Target, an ADF-H domain-containing protein: MADVTDPKINEAYEDVRSNKSDTNWVLIDYESDRSDKLVVTKSGSGGLEELREALDTNNASYAYARVTYSNDKESQREKFIFIVWIGPGCKVMRKAKISVHAADVKTVLRVYSIEVAAREKDDLNEEPIVVRLRKAGGASYDGV

Starting design, a minibinder of 64 residues: SAEERLFAALSRLSPRERQRSINAIVDHNARGWVRAVERGGERGERRAREIRRFLADLLAFAEQ

Structure prediction before any mutation:
């Protein structure tokens, strides 16, 4: 089981959800290669493009992001996504753990429209994600 | 069960061959999990849960 007890994880989740904060993504990593404890390592306000550039190709990470997109000329929508990143250089046993531990992380990062699994940085290009968000119709996943 | 038969077979391997087999099984299932998540919907979510449960059992076995 992953250790998701660090209160900073929930605090960062609430920060991304808040309309009073500019923060629109948070990155959550294992504390070390030998630990199942998860910690917040980065956050920002630069959207998916900034998050994509923060990912480590030798690591596995969780992320949570607010995505804003135009529904039509006169309206915008905001949706939240849960991201699982498995970098191409990620170690084999970490690959197994991140998929198993995703369930524990979702107990804290509990409200989102879609789950995105990413293996390359181009898997986090905004346009395909927005297409998926429009199709999902705003449904919440797991834990809500 | 198929899992019990798999783990019994893995237990009969040398430590080196067992680790190689576990690594291959993990890598295969991690790729399948990613595809299941990308597929989404009821079918994709069901498959992702199945793979997650299997990987959890494999990790518990490997830690013995």
């Amino acid at each position: 089981m992953a250790d998701v007890t660090d209160p900073k994880i929930n605090e960062a989740y609430e920060d991304v959800r808040s309309n009073k904060s500019d923060t629109n993504w948070v990155l959550i990593d294992y504390e070390s290669d030998r630990s199942d404890k998860l910690v917040v390592t980065k956050s920002g306000s630069g959207g998916l493009e900034e998050l994509r550039e923060a990912l480590d190709t030798n690591n596995a990470s969780y992320a949570y992001a607010r995505v804003t997109y135009s529904n039509d000329k006169e309206s915008q929508r905001e949706k939240f996504i849960f991201i699982v990143w498995i970098g191409p250089g990620c170690k084999v046993m970490r690959k197994a753990k991140i998929s198993v531990h995703a369930a524990d992380v979702k107990t804290v990062l509990r409200v989102y429209s879609i789950e995105v699994a990413a293996r390359e940085k181009d898997d986090l290009n905004e346009e395909p994600i927005v297409v998926r968000l429009r199709k999902a119709g705003g449904a919440s996943y797991d834990g809500v | 069960s198929a899992e019990e038969r798999l783990f019994a077979a893995l237990s009969r391997l040398s430590p080196r061959e067992r680790q190689r087999s576990i690594n291959a099984i993990v890598d295969h299932n991690a790729r399948g999990w990613v595809r299941a998540v990308e597929r989404g919907g009821e079918r994709g979510e069901r498959r992702a849960r199945e793979i997650r449960r299997f990987l959890a059992d494999l990790l518990a076995f490997a830690e013995q």

The site on the target has two parts. A helical stretch presents Val92, Met93, Ala96 and Val100 among the more polar Lys95, Lys97 and Ser99. Beside it, strands carry Val84, Ile86 and Glu115 through Ala118, followed by Arg119 in a loop. The binder's helix 2 spans both parts, and its helix 3 lies mainly against the helical one.

Every structure and effect on binding described here comes from computation, not experiment. Each variant is compared with the working design, the best one up to that point.

## Design 1: Glu38Ala

What happens when Glu38Ala removes a negative charge from the binder's helix 2?

Prediction: The mutation is computed to be favorable. Glu38 sits near the target's Asp123, which is also negative, whereas Ala38 makes no lasting contact. Relief of that repulsion is the likely benefit, though binder Arg52 also gains contact with target Ser99. This becomes the working design.

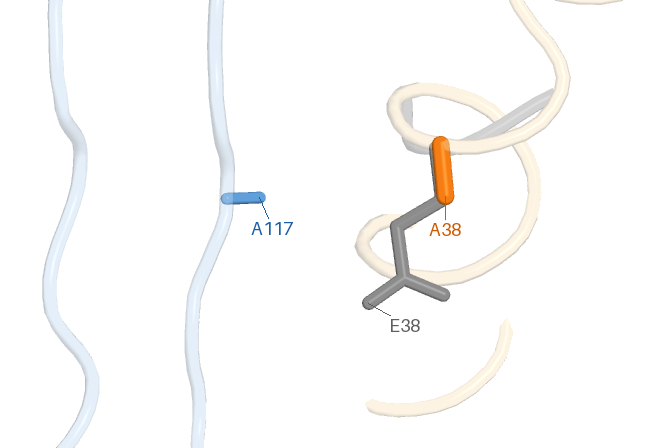
Glu38Ala near target Ala117, with the old side chain in gray, the new one in orange and the target in blue. Dashes in these pictures mark polar contacts in a single prediction; the text counts only contacts that most of the models share.

## Design 2: Asn23Asp, Val34Asn

How does helix 2 fare with the more polar pair Asn23Asp and Val34Asn?

Prediction: Together they are expected to hurt greatly. In the working design, Asn23 rests on target Val92, and Val34 on target Ala117 and Arg119. The variant cannot be placed reliably. Burying a charge or an amide at these spots may be costly, but the two effects cannot be separated.

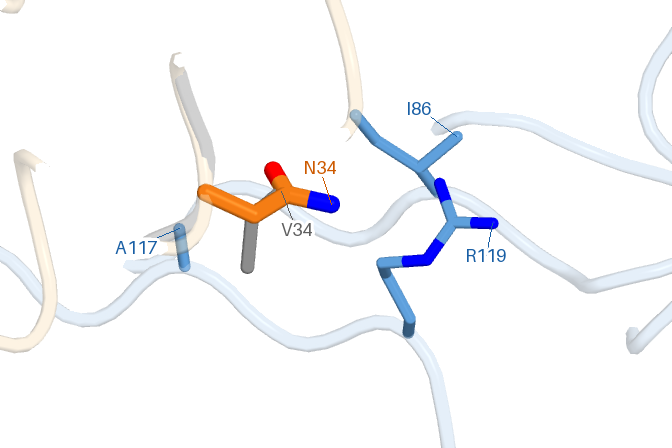
Val34Asn, overlaid on the working design's pose, with target Ile86, Ala117 and Arg119.

## Design 3: Asn23Leu

What does Asn23Leu do on its own?

Prediction: It is computed to be strongly unfavorable. Leucine might seem a natural partner for the target's hydrophobic Val92, which Asn23 touches, yet no dependable binding arrangement emerges. That contact does not explain the loss, and Asn23 stays.

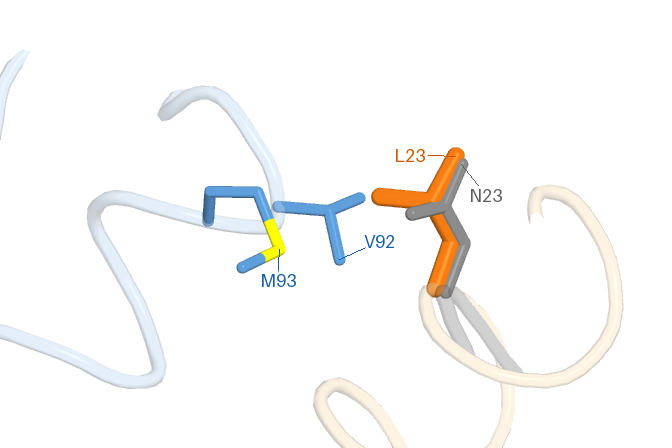
Asn23Leu, superimposed on the working design's pose, beside target Val92 and Met93.

## Design 4: Asn23Tyr, Val26Ile, Arg52Pro

What follows from Asn23Tyr and Val26Ile in helix 2, with Arg52Pro in helix 3?

Prediction: The trio is expected to hurt badly. Beforehand, Asn23 and Val26 share target Val92, Val26 also meets Ala96, and Arg52 lies against target Ser99 and Val100. Afterward the binder's position is uncertain. Proline may disrupt helix 3, although either larger side chain in helix 2 could contribute.

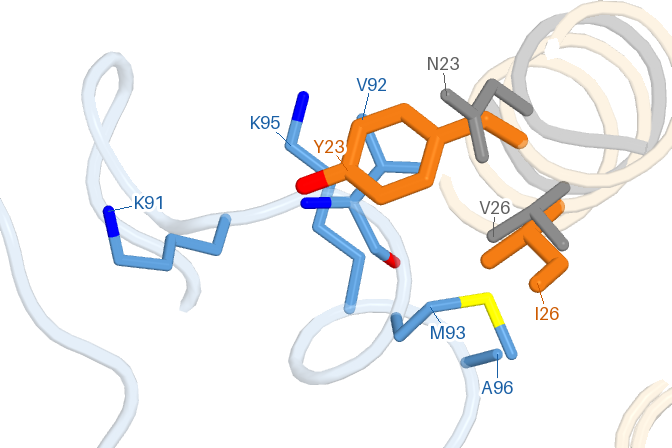
Val26Ile and Asn23Tyr, overlaid on the working design's pose, near target Val92, Met93, Lys95 and Ala96.

## Design 5: Asn23Val, Val34Leu, Val37Trp

Do the hydrophobic substitutions Asn23Val, Val34Leu and Val37Trp help or hurt?

Prediction: This set is computed to be highly unfavorable. It alters the contact with target Val92 and enlarges both valines that lie over target Glu115, Ala117 and Arg119. The strand surface may lack room for the added bulk, but there is no trustworthy model of the complex to check.

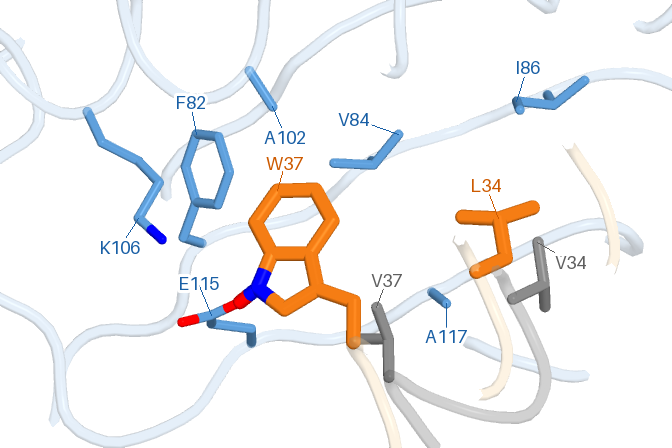
Val37Trp and Val34Leu among target residues including Val84, Ile86, Glu115 and Ala117.

## Design 6: Ile22Met, Leu59His

What is the effect of Ile22Met in helix 2 with Leu59His in helix 3?

Prediction: Binding is expected to be hurt severely. Ile22 only grazes target Met93, while Leu59 nestles against Met93, Ala96 and Lys97. A polar histidine in that largely nonpolar contact is the likelier culprit, though neither mutation is tested alone and the new contacts are unresolved.

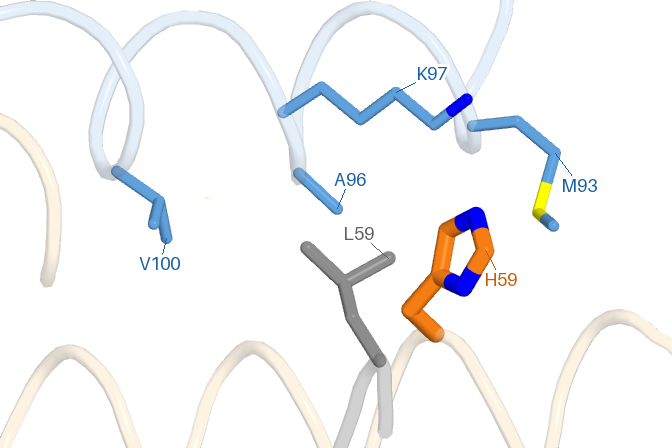
Leu59His with target Met93, Ala96, Lys97 and Val100.

## Design 7: Ala30Met, Leu55Arg

How do two longer side chains, Ala30Met in helix 2 and Leu55Arg in helix 3, compare?

Prediction: The pair is computed to be unfavorable. Ala30 hardly reaches target Lys95, and Leu55 covers target Ala96. Arginine would bring a charge to that nonpolar spot, and methionine may crowd the interface. Both ideas are tentative, since the variant has no reliable placement.

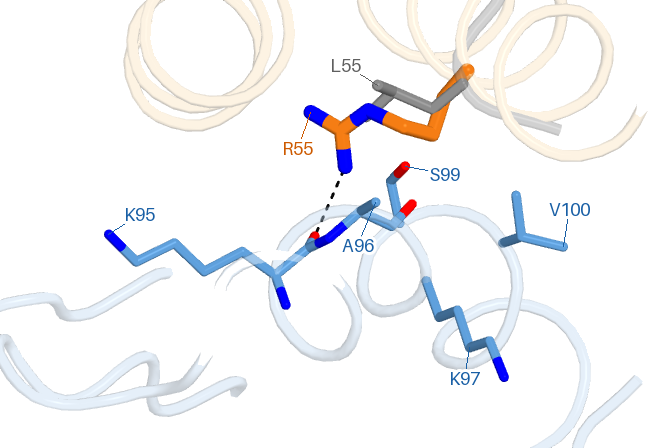
Leu55Arg facing target Lys95, Ala96, Ser99 and Val100.

## Design 8: Val37His

What if Val37His is the only change?

Prediction: It is expected to hurt greatly. Val37, in helix 2, sits against Glu115 and Ala117 on a target strand. With histidine the model finds no convincing fit, which suggests that a larger, polar ring suits this surface poorly.

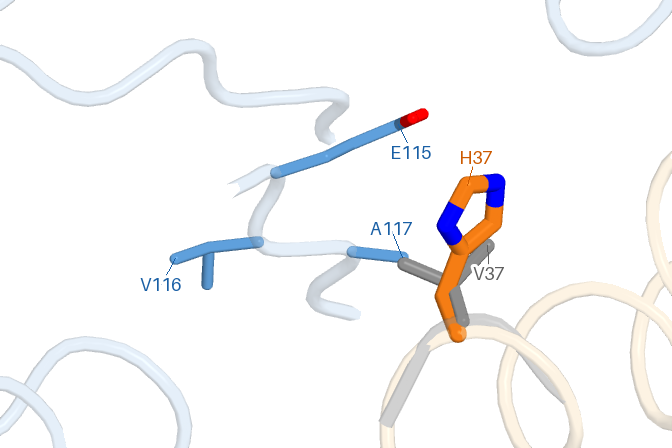
Val37His, laid over the working design's pose, with target Glu115, Val116 and Ala117.

## Design 9: Val37Tyr

How does a different ring, Val37Tyr, fare at the same position?

Prediction: Tyrosine is computed to be unfavorable, though less so than histidine. Again no well-defined interface replaces valine's packing on target Glu115 and Ala117. The position appears to prefer a compact side chain, and design 1 remains the working design.

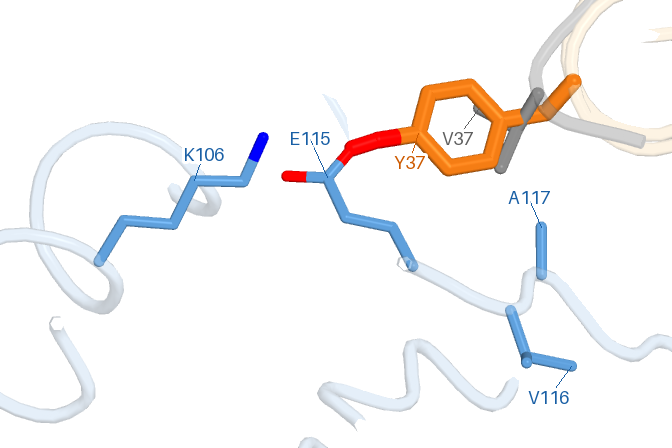
Val37Tyr near target Lys106, Glu115, Val116 and Ala117.

## Design 10: Leu55Phe, Glu63His

What do Leu55Phe and Glu63His, both in helix 3, bring?

Prediction: They are expected to help. Phe55 keeps leucine's contact with target Ala96, and its flat ring may cover that small residue more fully. Glu63 only brushes target Lys97, and His63 has no regular partner. Neither mutation can be credited alone, and both enter the working design.

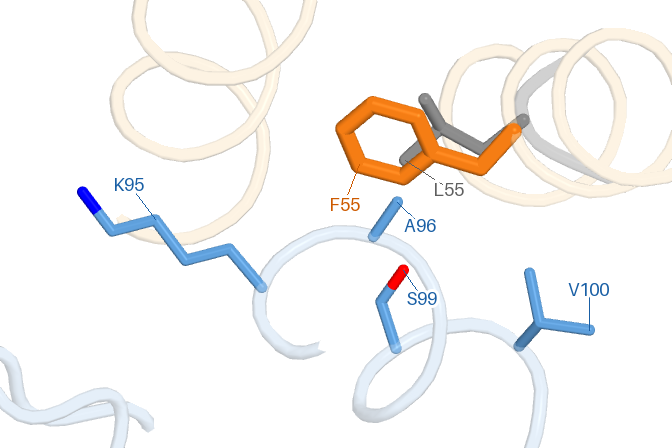
Leu55Phe against target Lys95, Ala96, Ser99 and Val100.

## Design 11: Phe55Trp

What happens when Phe55Trp enlarges that ring?

Prediction: The change is computed to be strongly unfavorable. Phe55 lies on target Ala96, but with tryptophan the binder has no clear seat. The space against the target helix probably accommodates one ring more easily than two fused ones. Phe55 stays.

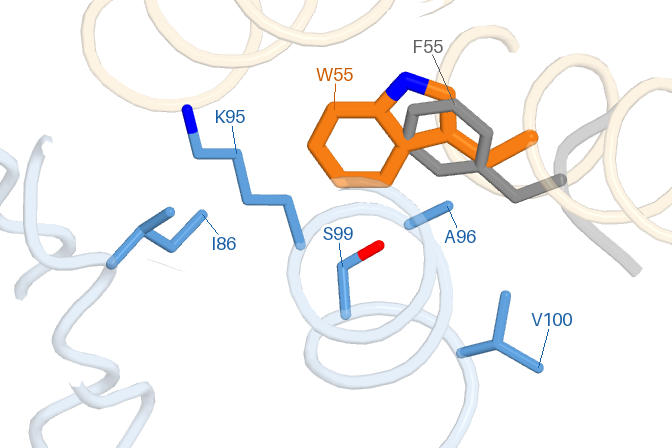
Phe55Trp with target Ile86, Lys95, Ala96, Ser99 and Val100.

## Design 12: Val26Met, Ala38Gly

How does the design respond to Val26Met and Ala38Gly in helix 2?

Prediction: These mutations are expected to hurt substantially. Val26 fits against target Val92 and Ala96, whereas Ala38 just skims target Arg132. Methionine may be too long, and glycine may loosen the helix. The modelled complex is too uncertain to distinguish these explanations.

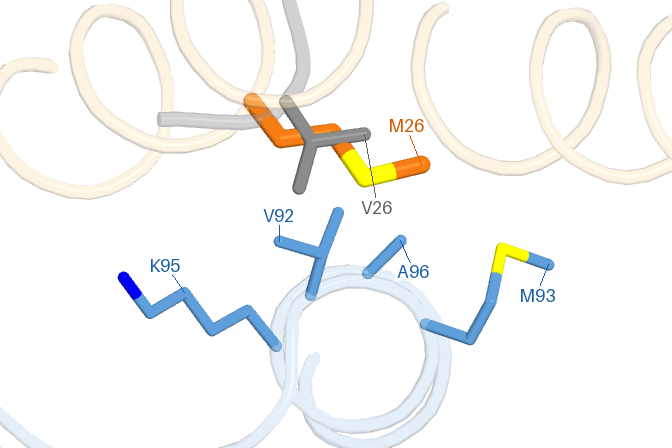
Val26Met beside target Val92, Met93, Lys95 and Ala96.

## Design 13: Glu42Asn

What comes of removing a charge from helix 3 with Glu42Asn?

Prediction: The result is computed to be favorable. Neither glutamate nor asparagine here touches the target consistently, so the contacts offer no explanation. Asn42 is carried forward.

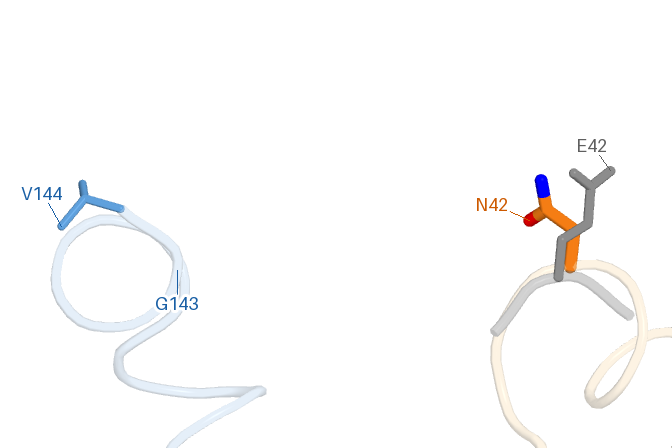
Glu42Asn with target Gly143 and Val144.

## Design 14: Ala30Val

What is the effect of adding two methyl groups in helix 2 with Ala30Val?

Prediction: This is expected to help greatly. Ala30 has no persistent contact in the working design, while Val30 reaches target Ile86 and Lys95. It probably fills a gap between the target's strand and helix, burying nonpolar surface. Elsewhere, binder Trp33 gains target Ile98 and binder Arg52 gains target Ala103, while binder Leu59 loses target Met93. Val30 joins the working design.

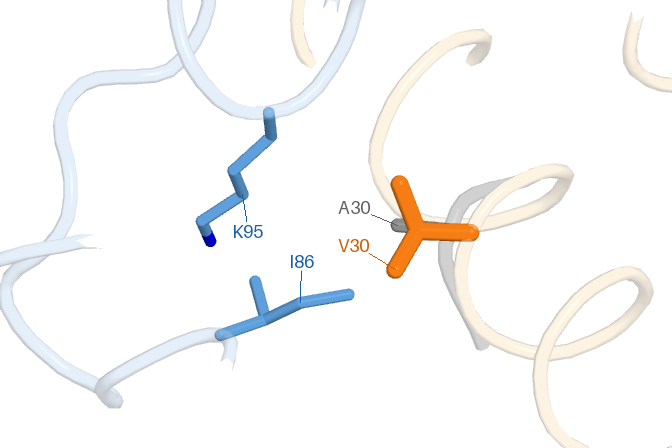
Ala30Val with target Ile86 and Lys95.

## Design 15: Asn23Tyr, Val34Phe

Do two aromatic substitutions in helix 2, Asn23Tyr and Val34Phe, help or hurt?

Prediction: They are computed to be highly unfavorable. Both keep their old partners and add more: Tyr23 reaches target Met93, and Phe34 reaches target Ile86 and Ala118. Binder Ile22 also picks up Met93. However, binder Val26, Arg31 and Trp33 lose target Lys95, Arg119 and Ile98, respectively. The rings may gain their contacts by displacing the rest of the helix.

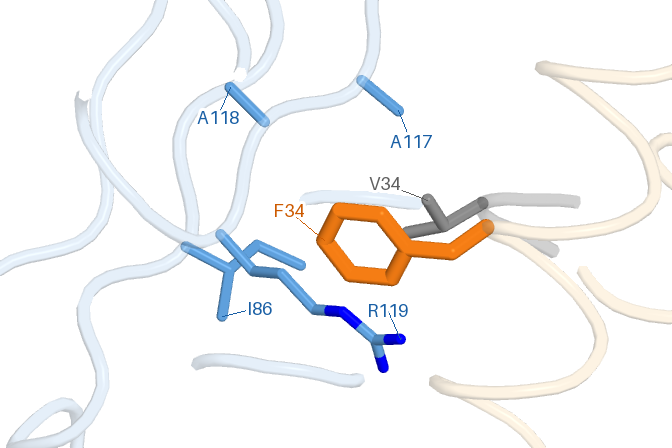
Val34Phe among target Ile86, Ala117, Ala118 and Arg119.

## Design 16: Val26Ile

What does one extra carbon do when Val26Ile is made alone?

Prediction: It is expected to hurt. Ile26 keeps target Val92 and Ala96 but trades Lys95 for Met93. Binder Phe55 and Ala56 gain contacts with the target helix, while Trp33 and Arg52 lose those acquired in design 14. Even this small addition seems to shift a close fit, so Val26 stays.

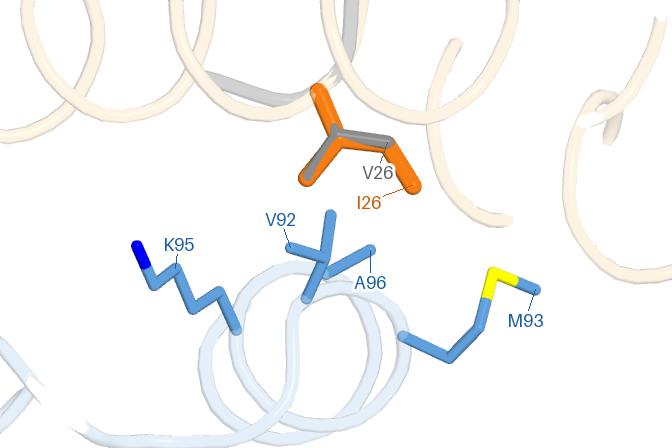
Val26Ile against target Val92, Met93, Lys95 and Ala96.

## Design 17: Asp27Glu, Trp33Leu, His63Glu

What results from Asp27Glu and Trp33Leu in helix 2, with His63Glu restoring the starting residue in helix 3?

Prediction: The combination is computed to be favorable. Glu27 retains the salt bridge to target Lys95, and its longer chain now also lies against that lysine. Leu33 gives up tryptophan's broad contact with target Val84, Ile86, Ile98, Ser99 and Ala102, only grazing Ile86 and Ser99. Position 63 has no stable contact either way.

Elsewhere, binder Val34 gains target Ala118, the backbone of binder Val37 hydrogen-bonds to target Arg132, and binder Arg52 hydrogen-bonds to the backbone of target Ser99. Val26 and Arg52 lose some packing. A smaller residue 33 may let the binder settle differently, but no single mutation can take the credit. All three are kept.

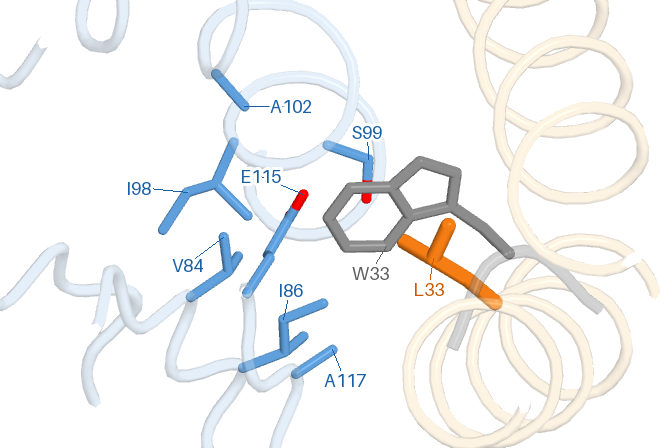
Trp33Leu with target residues including Val84, Ile86, Ile98, Ser99 and Ala102.

## Design 18: Asn23Thr, Val30Glu, Phe55Val

How do Asn23Thr, Val30Glu and Phe55Val fare together?

Prediction: They are expected to hurt. Thr23 still meets target Val92, and Val55 keeps target Ala96 while exchanging Ser99 for Val100. Glu30 replaces valine's packing on target Ile86, Lys95 and Arg119 with a hydrogen bond to Ser99 and a salt bridge to Arg119. Binder Glu63 also pairs with target Lys97, but binder Arg31 and Val34 lose target Arg119 and Ala117, respectively. The new polar bonds may not repay the lost packing and the cost of taking glutamate out of water, though the three effects are entangled. None of the mutations is kept.

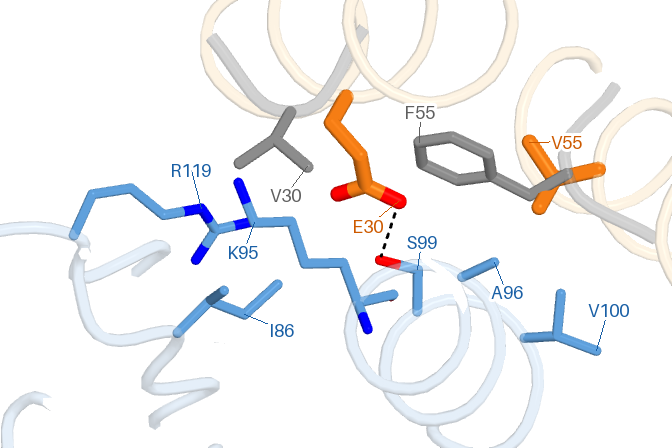
Val30Glu and Phe55Val with target Ile86, Lys95, Ala96, Ser99, Val100 and Arg119.

## The final design

Design 17 ranks highest in the series and is computed to be far more favorable than the start. It carries Asp27Glu, Ala30Val, Trp33Leu, Glu38Ala, Glu42Asn and Leu55Phe.

Final sequence: SAEERLFAALSRLSPRERQRSINAIVEHNVRGLVRAVARGGNRGERRAREIRRFFADLLAFAEQ

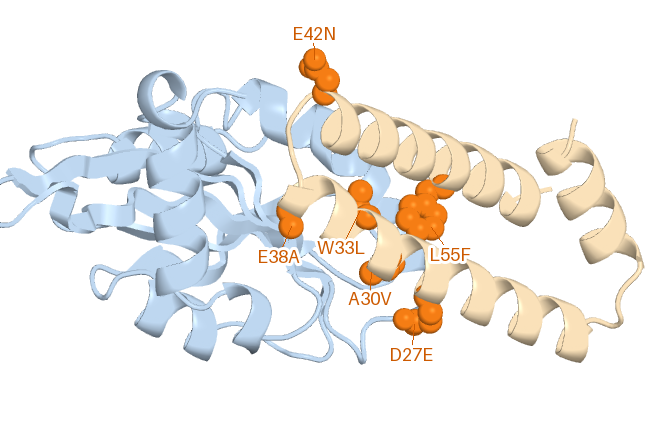
The final complex, with the target in pale blue, the binder in pale orange and side chains that differ from the start as orange spheres.

## What this target wants

The predictions favor a row of compact hydrophobic side chains on binder helix 2. Val26 meets target Val92 and Lys95, Val30 reaches Ile86, Lys95 and Arg119, and Val34 and Val37 cover the target from Glu115 to Arg119. Single mutations support valine at 26, 30 and 37. Alongside this row, the favored designs keep Asn23 against target Val92 and an acidic residue at 27 paired with target Lys95. Position 33 does not need tryptophan, at least alongside Glu27 and Glu63.

On helix 3, the predictions favor hydrophobic Phe55 and Leu59 over the target helix around Ala96. In the confidently modelled final complex, binder Arg52 adds a hydrogen bond to the backbone of target Ser99 and a salt bridge to target Glu115. Neutral residues are preferred to glutamate at binder position 38, near target Asp123, and for unclear reasons at 42.

The predictions argue against replacing Asn23, enlarging Val26, or placing a ring at 37 or tryptophan at 55. With less certainty, because the mutations come in groups, they also disfavor bulky or polar residues at 34, charge at 30 or 55, histidine at 59, and proline or glycine within the helices. Overall, side chains sized to their spot are expected to serve better than those that simply touch more of the target.